Scientist: How does a small protein grip a surface where greasy patches lie between charged and polar side chains? That is the problem posed by this PadR family transcriptional regulator from Gemmatimonadota, and the candidate is an 82-residue minibinder.

The target sequence is: MSLRFAILGFLSVRPFSGYDLKRAFDQSVRHFWTADQAAIYRTLGELESKGLVEHERIAQDLRPDRNLFRPTEAGLAALDDWLTTPSPAAPRREPFLVRLFFSGRIDPDALLALVRAELDSVHDELRAFGDYVASLEAQVPDATDAWKAAMIGPLLTLTNGVSLGVAYRDWLTRIEGQLEGGSLTAELLLADLRAQLPDTDSSG

The starting binder is: GLSPALRIAIEDLRNFLRSDYVRKRAARGEPLSFRFYELYFVRFFEILLASADDPDFTFDNLGFEDFPHLDNPNFPFFRRDR

This is the structural model for those sequences.
């Protein structure tokens, strides 16, 4: 993800000083990318030189002046264009899948314990999703139209998270049962894969 | 003073960071799933929306120092400022 468009995204919600923008980055999107202070100020300068961002210097009597940044109309248009332009998908990292890939090196009871620990983790995760959805449902009756519109994008990302989490739990439950049964073979796994794949003749 | 909506959103985010899922992953030095980061981002977005009505609010006062379990160097949820 480009730092330019992340900055424009934050500024589209409210104005920021460069300092506050750094704080917002550190507390929101640090997992996906990091940006030091210098990179944020350099990018703000680049955006400003392109007419996509502007600042207002706020004079202060006993402290240094503060620069408050906001997007221009051109900056918002550039953000909108980027939002509608397709980009390559980034790979996801799943350490548990790496463990499974090489799991032939460990004894089956140890593998079953790993699967059960991951299943407990995804159950905790899905409970947290459920709690949050309930909180949102309680807010909707009194929410403004502006709030509801602003939440559509975030809610779409949440539907992806829930769908993937449910599928992950269901898959782990199947693996747990297969390991408990003691009958895991390549032949059974290939038959299982074939049964799950769509029938190509029915795709018309 | 923070608005009531902003105070509630901040406390909800702080309760989320106290969840069993986050604490167990942090204790083991294991990353959160992308699905759980998506949930976190939606909560953060609520704070961002609520802050639009308070131009003097900054994010440096969210009190994340109260969650030392997030400082595990093998747990890439947050990086502290240096």
């Amino acid at each position: 993800m480009s730092l330019r468009f992340a900055i424009l995204g934050f500024l589209s919600v409210r104005p920021f000083s460069g300092y506050d923008l750094k704080r917002a980055f550190d507390q929101s999107v640090r997992h996906f990318w990091t940006a030091d202070q210098a990179a944020i100020y350099r990018t703000l300068g680049e955006l400003e030189s392109k007419g996509l961002v502007e600042h207002e210097r706020i004079a202060q009597d006993l402290r240094p002046d503060r620069n408050l940044f906001r997007p221009t109309e051109a900056g918002l248009a550039a953000l909108d264009d980027w939002l509608t332009t397709p980009s390559p998908a980034a790979p996801r990292r799943e350490p548990f899948l790496v463990r499974l890939f090489f799991s032939g090196r460990i004894d089956p009871d140890a593998l079953l314990a790993l699967v059960r620990a991951e299943l407990d983790s995804v159950h905790d995760e899905l409970r947290a999703f459920g709690d949050y959805v309930a909180s949102l449902e309680a807010q909707v009756p009194d929410a403004t139209d502006a709030w509801k519109a602003a939440m559509i994008g975030p809610l779409l990302t949440l539907t992806n998270g829930v769908s993937l989490g449910v599928a992950y739990r269901d898959w782990l439950t199947r693996i747990e049962g297969q390991l408990e049964g003691g009958s895991l073979t390549a032949e059974l796994l290939l038959a299982d894969l074939r049964a799950q794949l769509p029938d190509t003749d029915s795709s018309g | 003073g923070l608005s009531p909506a902003l105070r509630i959103a901040i406390e909800d985010l702080r309760n989320f960071l106290r969840s069993d899922y986050v604490r167990k992953r942090a204790a083991r030095g294991e990353p959160l799933s992308f699905r759980f980061y998506e949930l976190y981002f939606v909560r953060f977005f609520e704070i961002l929306l609520a802050s639009a009505d308070d131009p003097d609010f900054t994010f440096d006062n969210l009190g994340f120092e109260d969650f030392p379990h997030l400082d595990n160097p093998n747990f890439p949820f947050f990086r502290r400022d240096r």

Colleague: The binder lays its third helix across the site, with other helices and loops alongside. Every structure here, and every gain, loss or lack of change, is a computational estimate rather than a measurement.

Scientist: The first trial is R35V/E46L, both in helix 3. Binder R35 forms a salt bridge with target E125 and lies along F129, G161, L164, G165 and Y168. Binder E46 hydrogen-bonds to target Y132 and Q139. What happens?

Colleague: Predicted affinity is about the same, so the start remains the running best. V35 reaches only target E125 and F129, while L46 meets W147 and M151. A loss at one position may offset a gain at the other.

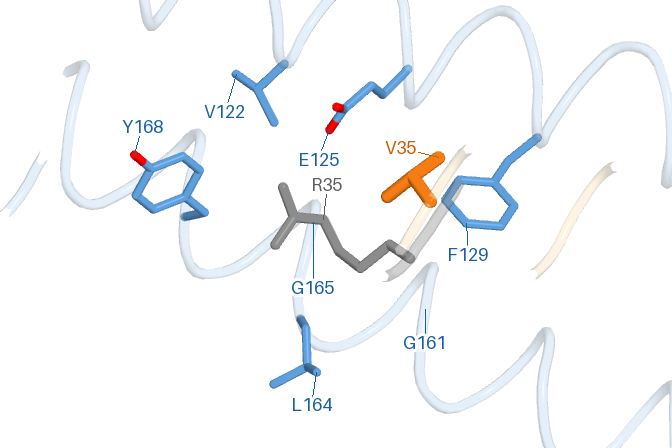
R35V beside target E125, F129 and Y168, with the old side chain gray, the new one orange and target residues blue. Throughout, dashed lines are the polar contacts of just the one model drawn; the text follows the consensus of the predictions, so the two can differ.

Scientist: And E38Q/E46V? Besides those E46 bonds, this involves helix 3's E38, which hydrogen-bonds to target N160 and the G161 backbone.

Colleague: The modelled interface improves, and both replacements are carried forward. Q38 bonds to target N160 and the T157 backbone, and V46 rests against target M151. Neutral side chains probably cost less to bury than carboxylates, though neither replacement can be credited alone.

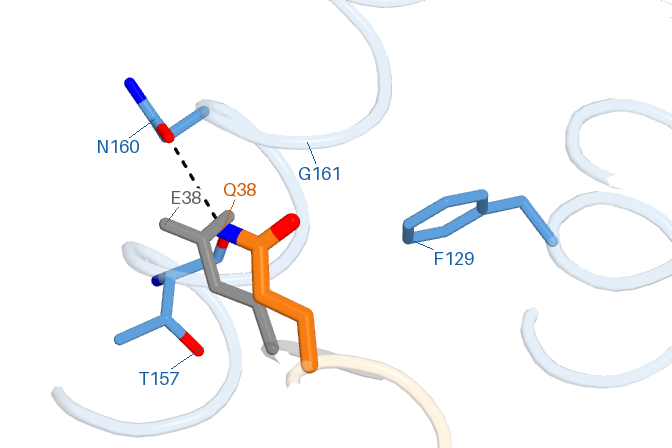
E38Q with target T157, N160 and G161.

Scientist: What about R35I/F44M? R35 still bridges to target E125, and F44, farther along helix 3, covers target A24, Q27 and S28.

Colleague: That is a poorer predicted binder. I35 touches target E125 and F129 without a salt bridge, and M44 only grazes Q27. Losing either the charge pair or the broad ring could be responsible.

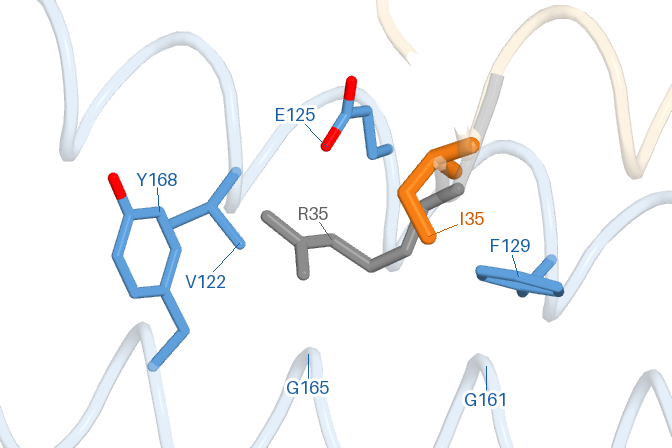
R35I with target E125, F129, G161 and G165.

Scientist: V46S comes alone, replacing the valine that rests against target M151. How does it fare?

Colleague: It is favored by the calculation and joins the running best. S46 still touches M151, while binder helix 1 gains contacts: I8 with target Q139, and D12 with Y132 and S135. A smaller side chain may let that helix settle closer.

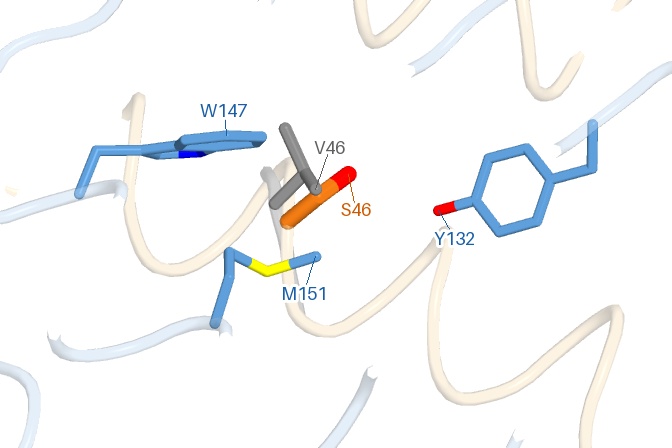
V46S among target Y132, W147 and M151.

Scientist: Next is F41Q/R43I, in helix 3. F41 contacts target S28 and V29, and R43 lies against target Y132, with a backbone hydrogen bond to it.

Colleague: Predicted affinity is higher, so both stay. Q41 meets target F32, I43 keeps the Y132 contact without the bond, and binder F34 gains contact with target R92. A compact hydrophobic group may suit the tyrosine ring, but the replacements are not tested separately.

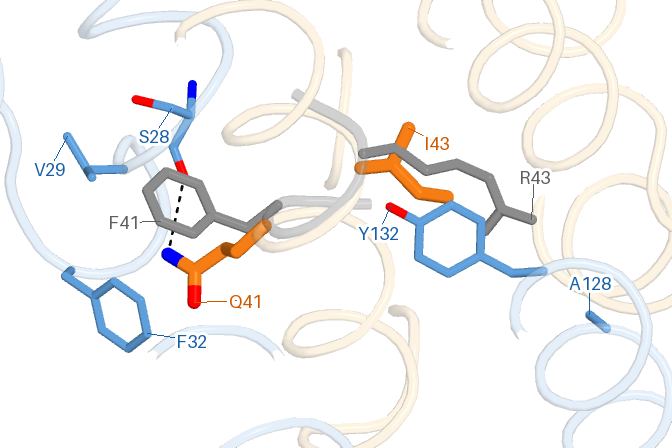
F41Q/R43I with target S28, V29, F32 and Y132.

Scientist: So F34, early in helix 3, now leans on target R92. What does F34E do?

Colleague: It is roughly neutral in the calculation and is not kept. E34 touches and hydrogen-bonds to target H31, with no salt bridge to R92. One modest contact seems to substitute for another.

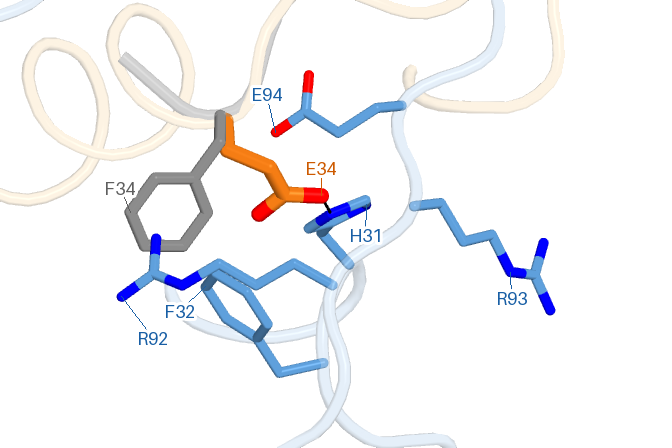
F34E near target H31, F32 and R92.

Scientist: And F34K/L39I? F34 has that R92 contact, while L39, in the same helix, nestles among target A128, F129, Y132 and L158.

Colleague: The modelled interface deteriorates. K34 puts a positive charge near target R92, and I39 no longer reaches A128. Repulsion is a plausible cause, as is a poorer fit of isoleucine, which branches closer to the backbone.

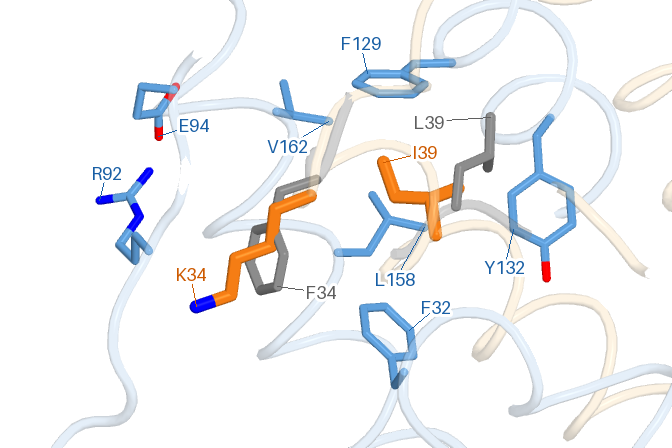
F34K/L39I with target R92, F129, Y132 and L158.

Scientist: Consider D12Y/P55D. D12 in helix 1 touches target Y132 and hydrogen-bonds to S135. P55, in a loop, has no lasting contact with the target.

Colleague: Predicted affinity is far lower. Y12 touches both target residues but loses the hydrogen bond, D55 remains unengaged, and binder I8 leaves target Q139. The bulky ring may displace helix 1, or removing proline may loosen the loop.

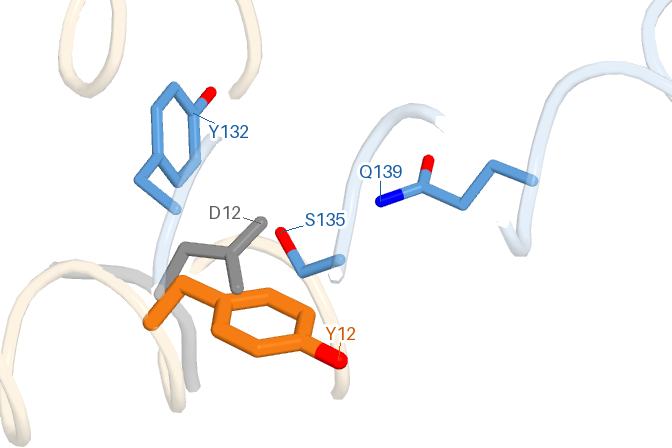
D12Y beside target Y132, S135 and Q139.

Scientist: What of R35L/F64H? R35 stretches from its salt bridge with target E125 across to Y168, and loop residue F64 touches target Q27.

Colleague: The pair is disfavored by the calculation. L35 retains only target L164, while H64 still meets Q27. The contacts point to the missing arginine as the likelier cause, without isolating it.

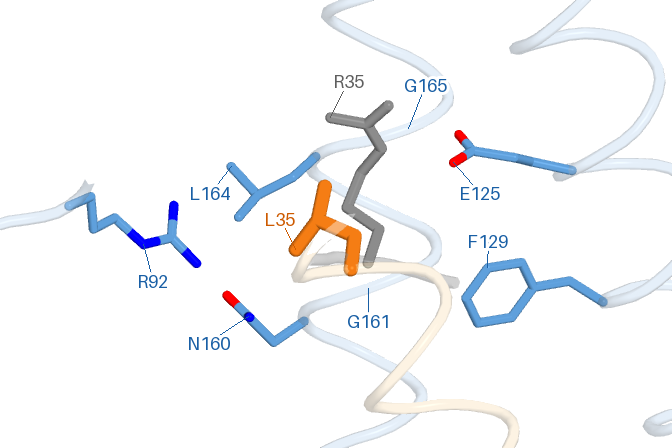
R35L with target E125, F129 and L164.

Scientist: Then L48Y/S51E, toward the end of helix 3. L48 sits among target F10, V13, R14 and F16, and S51 hydrogen-bonds to R14.

Colleague: This makes a poorer predicted binder, although E51 gains a salt bridge with target R14. Y48 keeps F10 but shifts toward target A24, bonding to its backbone, and binder F44 loses both F10 and A24. The tyrosine may be crowding its neighbor off the patch.

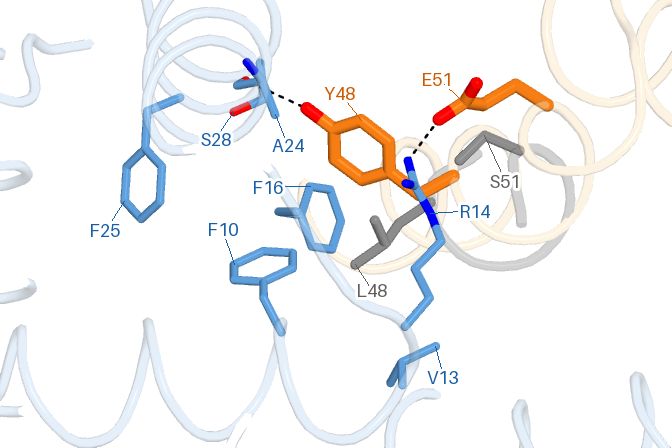
L48Y/S51E with target F10, V13, R14, F16 and A24.

Scientist: How about R80Q, where the binder's loop arginine only brushes target R30?

Colleague: Predicted affinity is essentially unchanged, and the running best stands. Q80 skims target R23, D26, Q27 and R30. Presumably neither side chain is engaged enough to matter.

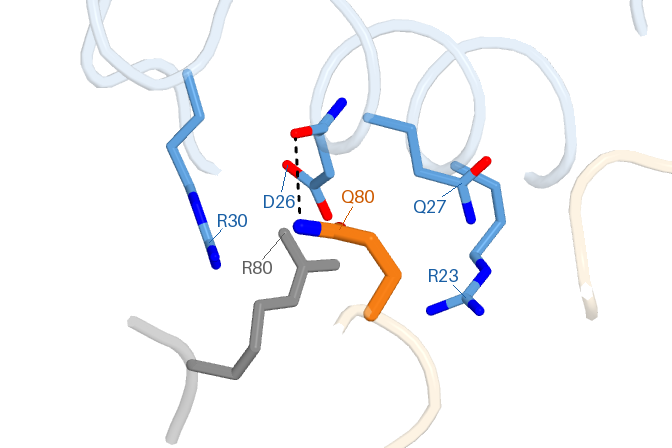
R80Q near target R23, D26, Q27 and R30, with the old binder laid onto the new pose.

Scientist: S33R/D60W also changes loops. S33 hydrogen-bonds to target E125. D60 touches and hydrogen-bonds to target Y19 and forms a salt bridge with R23.

Colleague: The modelled interface deteriorates sharply. R33 gains salt bridges to target E118 and E125 and contacts with S121 and Y168, but W60 hardly reaches Y19 or R23. Binder R35 also loses target F129, and L48 loses V13 and R14. The new charge pairs apparently cannot repay those losses.

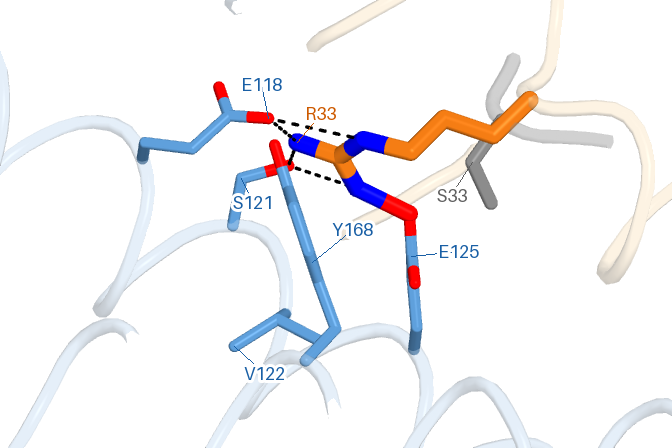
S33R with target E118, S121, E125 and Y168.

Scientist: What does L48E do by itself, given the leucine's place among target F10, V13, R14 and F16?

Colleague: Predicted affinity is lower. E48 makes only glancing contacts, even with target R14, and binder F44 loses target F10. Together with the tyrosine variant, this suggests a patch suited to a medium-sized nonpolar side chain.

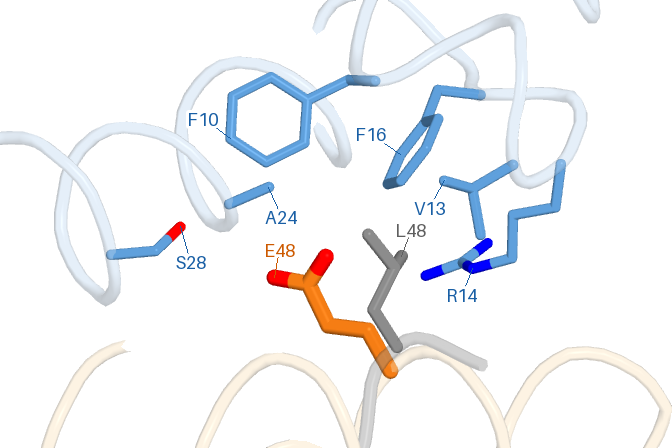
L48E among target F10, V13, R14 and F16.

Scientist: And D12Q/F36W? D12 touches target Y132 and bonds to S135, while F36 in helix 3 lies over target E125 and A128.

Colleague: That is a far poorer predicted binder. Yet Q12 and W36 keep the same partners, and binder Q38 adds a bond to the target G161 backbone. The contacts do not explain this result.

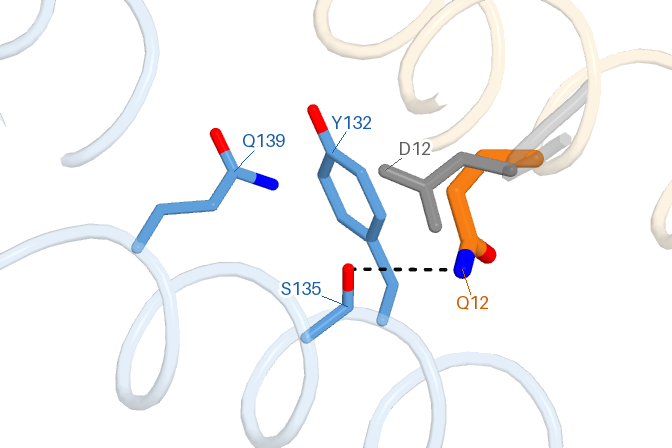
D12Q beside target Y132, S135 and Q139.

Scientist: Take F59Y/L62K, in the loop after helix 3. F59 contacts target F16 and A24, and its backbone bonds to Q27, which binder L62 also touches.

Colleague: The calculation disfavors it. Y59 keeps target F16 and now hydrogen-bonds to R14 and, through its backbone, R23. K62 makes no stable contact, and binder F64 also leaves target Q27. Losing the nonpolar cover around Q27 may outweigh the new bonds.

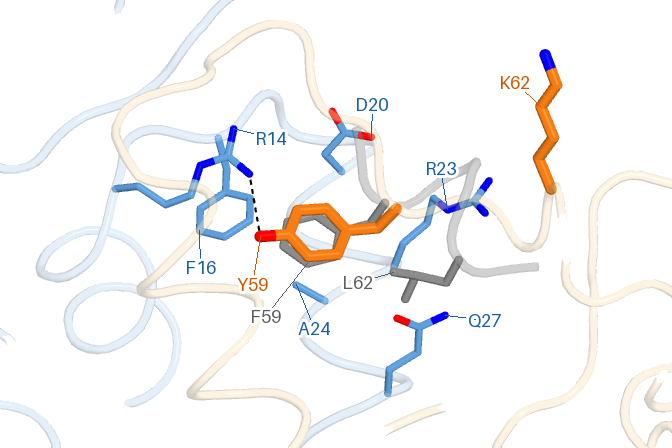
F59Y/L62K with target R14, F16, R23, A24 and Q27.

Scientist: What about F36G/Y37Q in helix 3? F36 lies over target E125 and A128. Y37 contacts target H31 and F32 and bonds to the S28 backbone.

Colleague: It is a better predicted binder and becomes the running best. G36 scarcely meets target E125, Q37 just brushes H31, and binder L39 loses target L158, so the contacts offer no explanation. Removing bulk might relieve strain, but that is conjecture.

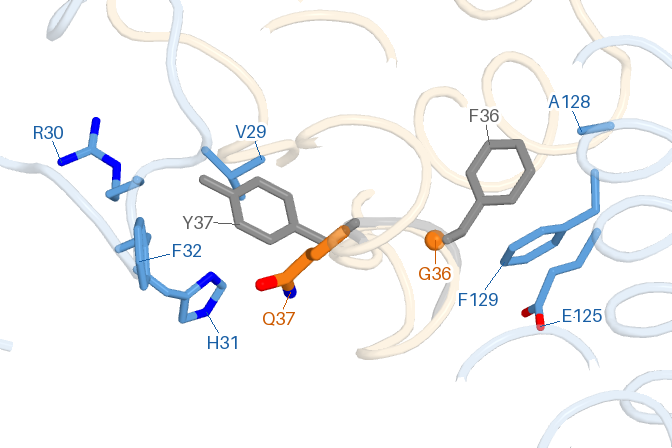
F36G/Y37Q with target H31, F32, E125 and A128.

Scientist: Next, S33N/V42T. Loop residue S33 bonds to target E125, and V42 in helix 3 fits against target Y132, P154 and L158.

Colleague: The modelled interface holds about level, and neither is kept. N33 preserves the E125 bond, while T42 keeps valine's partners and adds a backbone bond to target Y132. Threonine's similar shape probably makes it an even exchange.

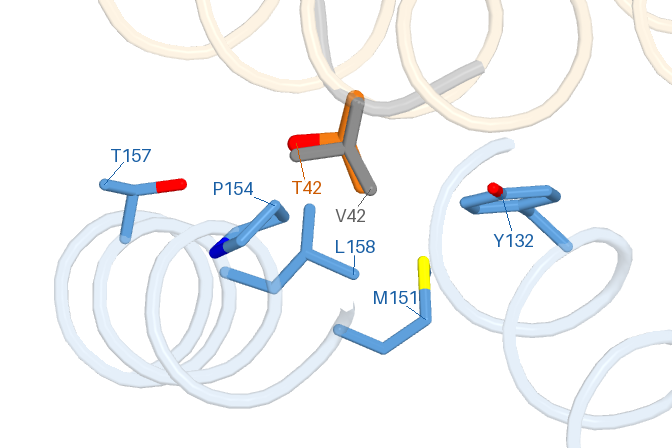
V42T among target Y132, P154 and L158.

Scientist: And I8L/Y21R? I8 in helix 1 touches target Q139, and Y21 in helix 2 rests on target D124 and E125.

Colleague: Predicted affinity is lower. Both new residues keep those partners, but R21 forms no salt bridge, and binder K24 loses its own with target D124. The arginine may disturb an existing charge pair without supplying another.

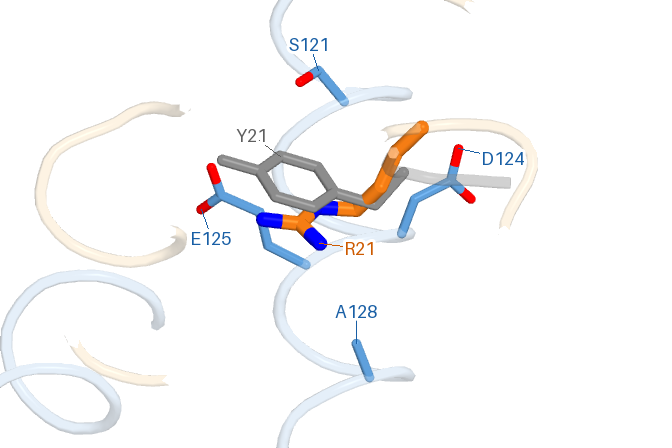
Y21R near target S121, D124 and E125.

Scientist: Which design comes out best overall?

Colleague: The one carrying F36G/Y37Q/E38Q/F41Q/R43I/E46S. It is a far better predicted binder than the start, and its interface is modelled with confidence.

Its sequence is: GLSPALRIAIEDLRNFLRSDYVRKRAARGEPLSFRGQQLYQVIFFSILLASADDPDFTFDNLGFEDFPHLDNPNFPFFRRDR

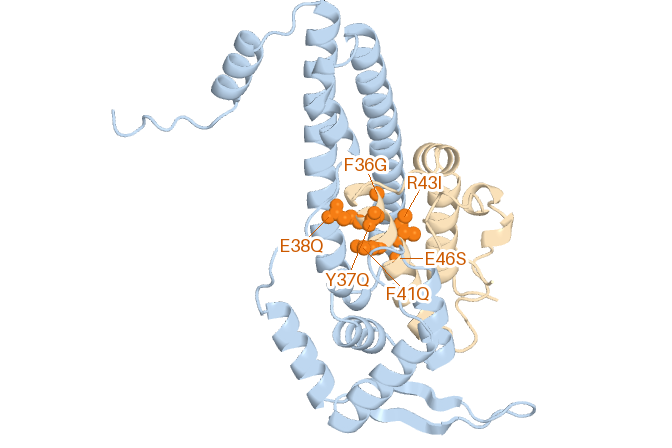
The whole final complex, with the target pale blue, the binder pale orange and side chains that differ from the start as orange spheres.

Scientist: What does this target want from a binder, then?

Colleague: The predictions favor a nonpolar ridge along helix 3. Binder L39, V42 and I43 gather around target Y132, F45 and L49 cover target A150 and M151, and F44 and L48 meet the patch around target F10. Leucine is the preferred residue among those tried at 48. In the binder's loop, F59 covers target F16 and A24, while L62 and F64 shelter Q27.

Around that ridge, they favor keeping specific polar pairs: binder R35 with target E125, K24 with D124, D60 with R23, and D12 with S135. They also favor a small serine at binder position 46, neutral glutamine at 38, and less bulk at 36, 37, 41 and 43, though most of this evidence comes from paired replacements.

The disfavored designs suggest avoiding a charge or large ring at binder position 48, a positive charge beside target R92, and larger side chains at binder position 12. In these models, a new salt bridge or hydrogen bond does not rescue a design that gives up its existing nonpolar fit.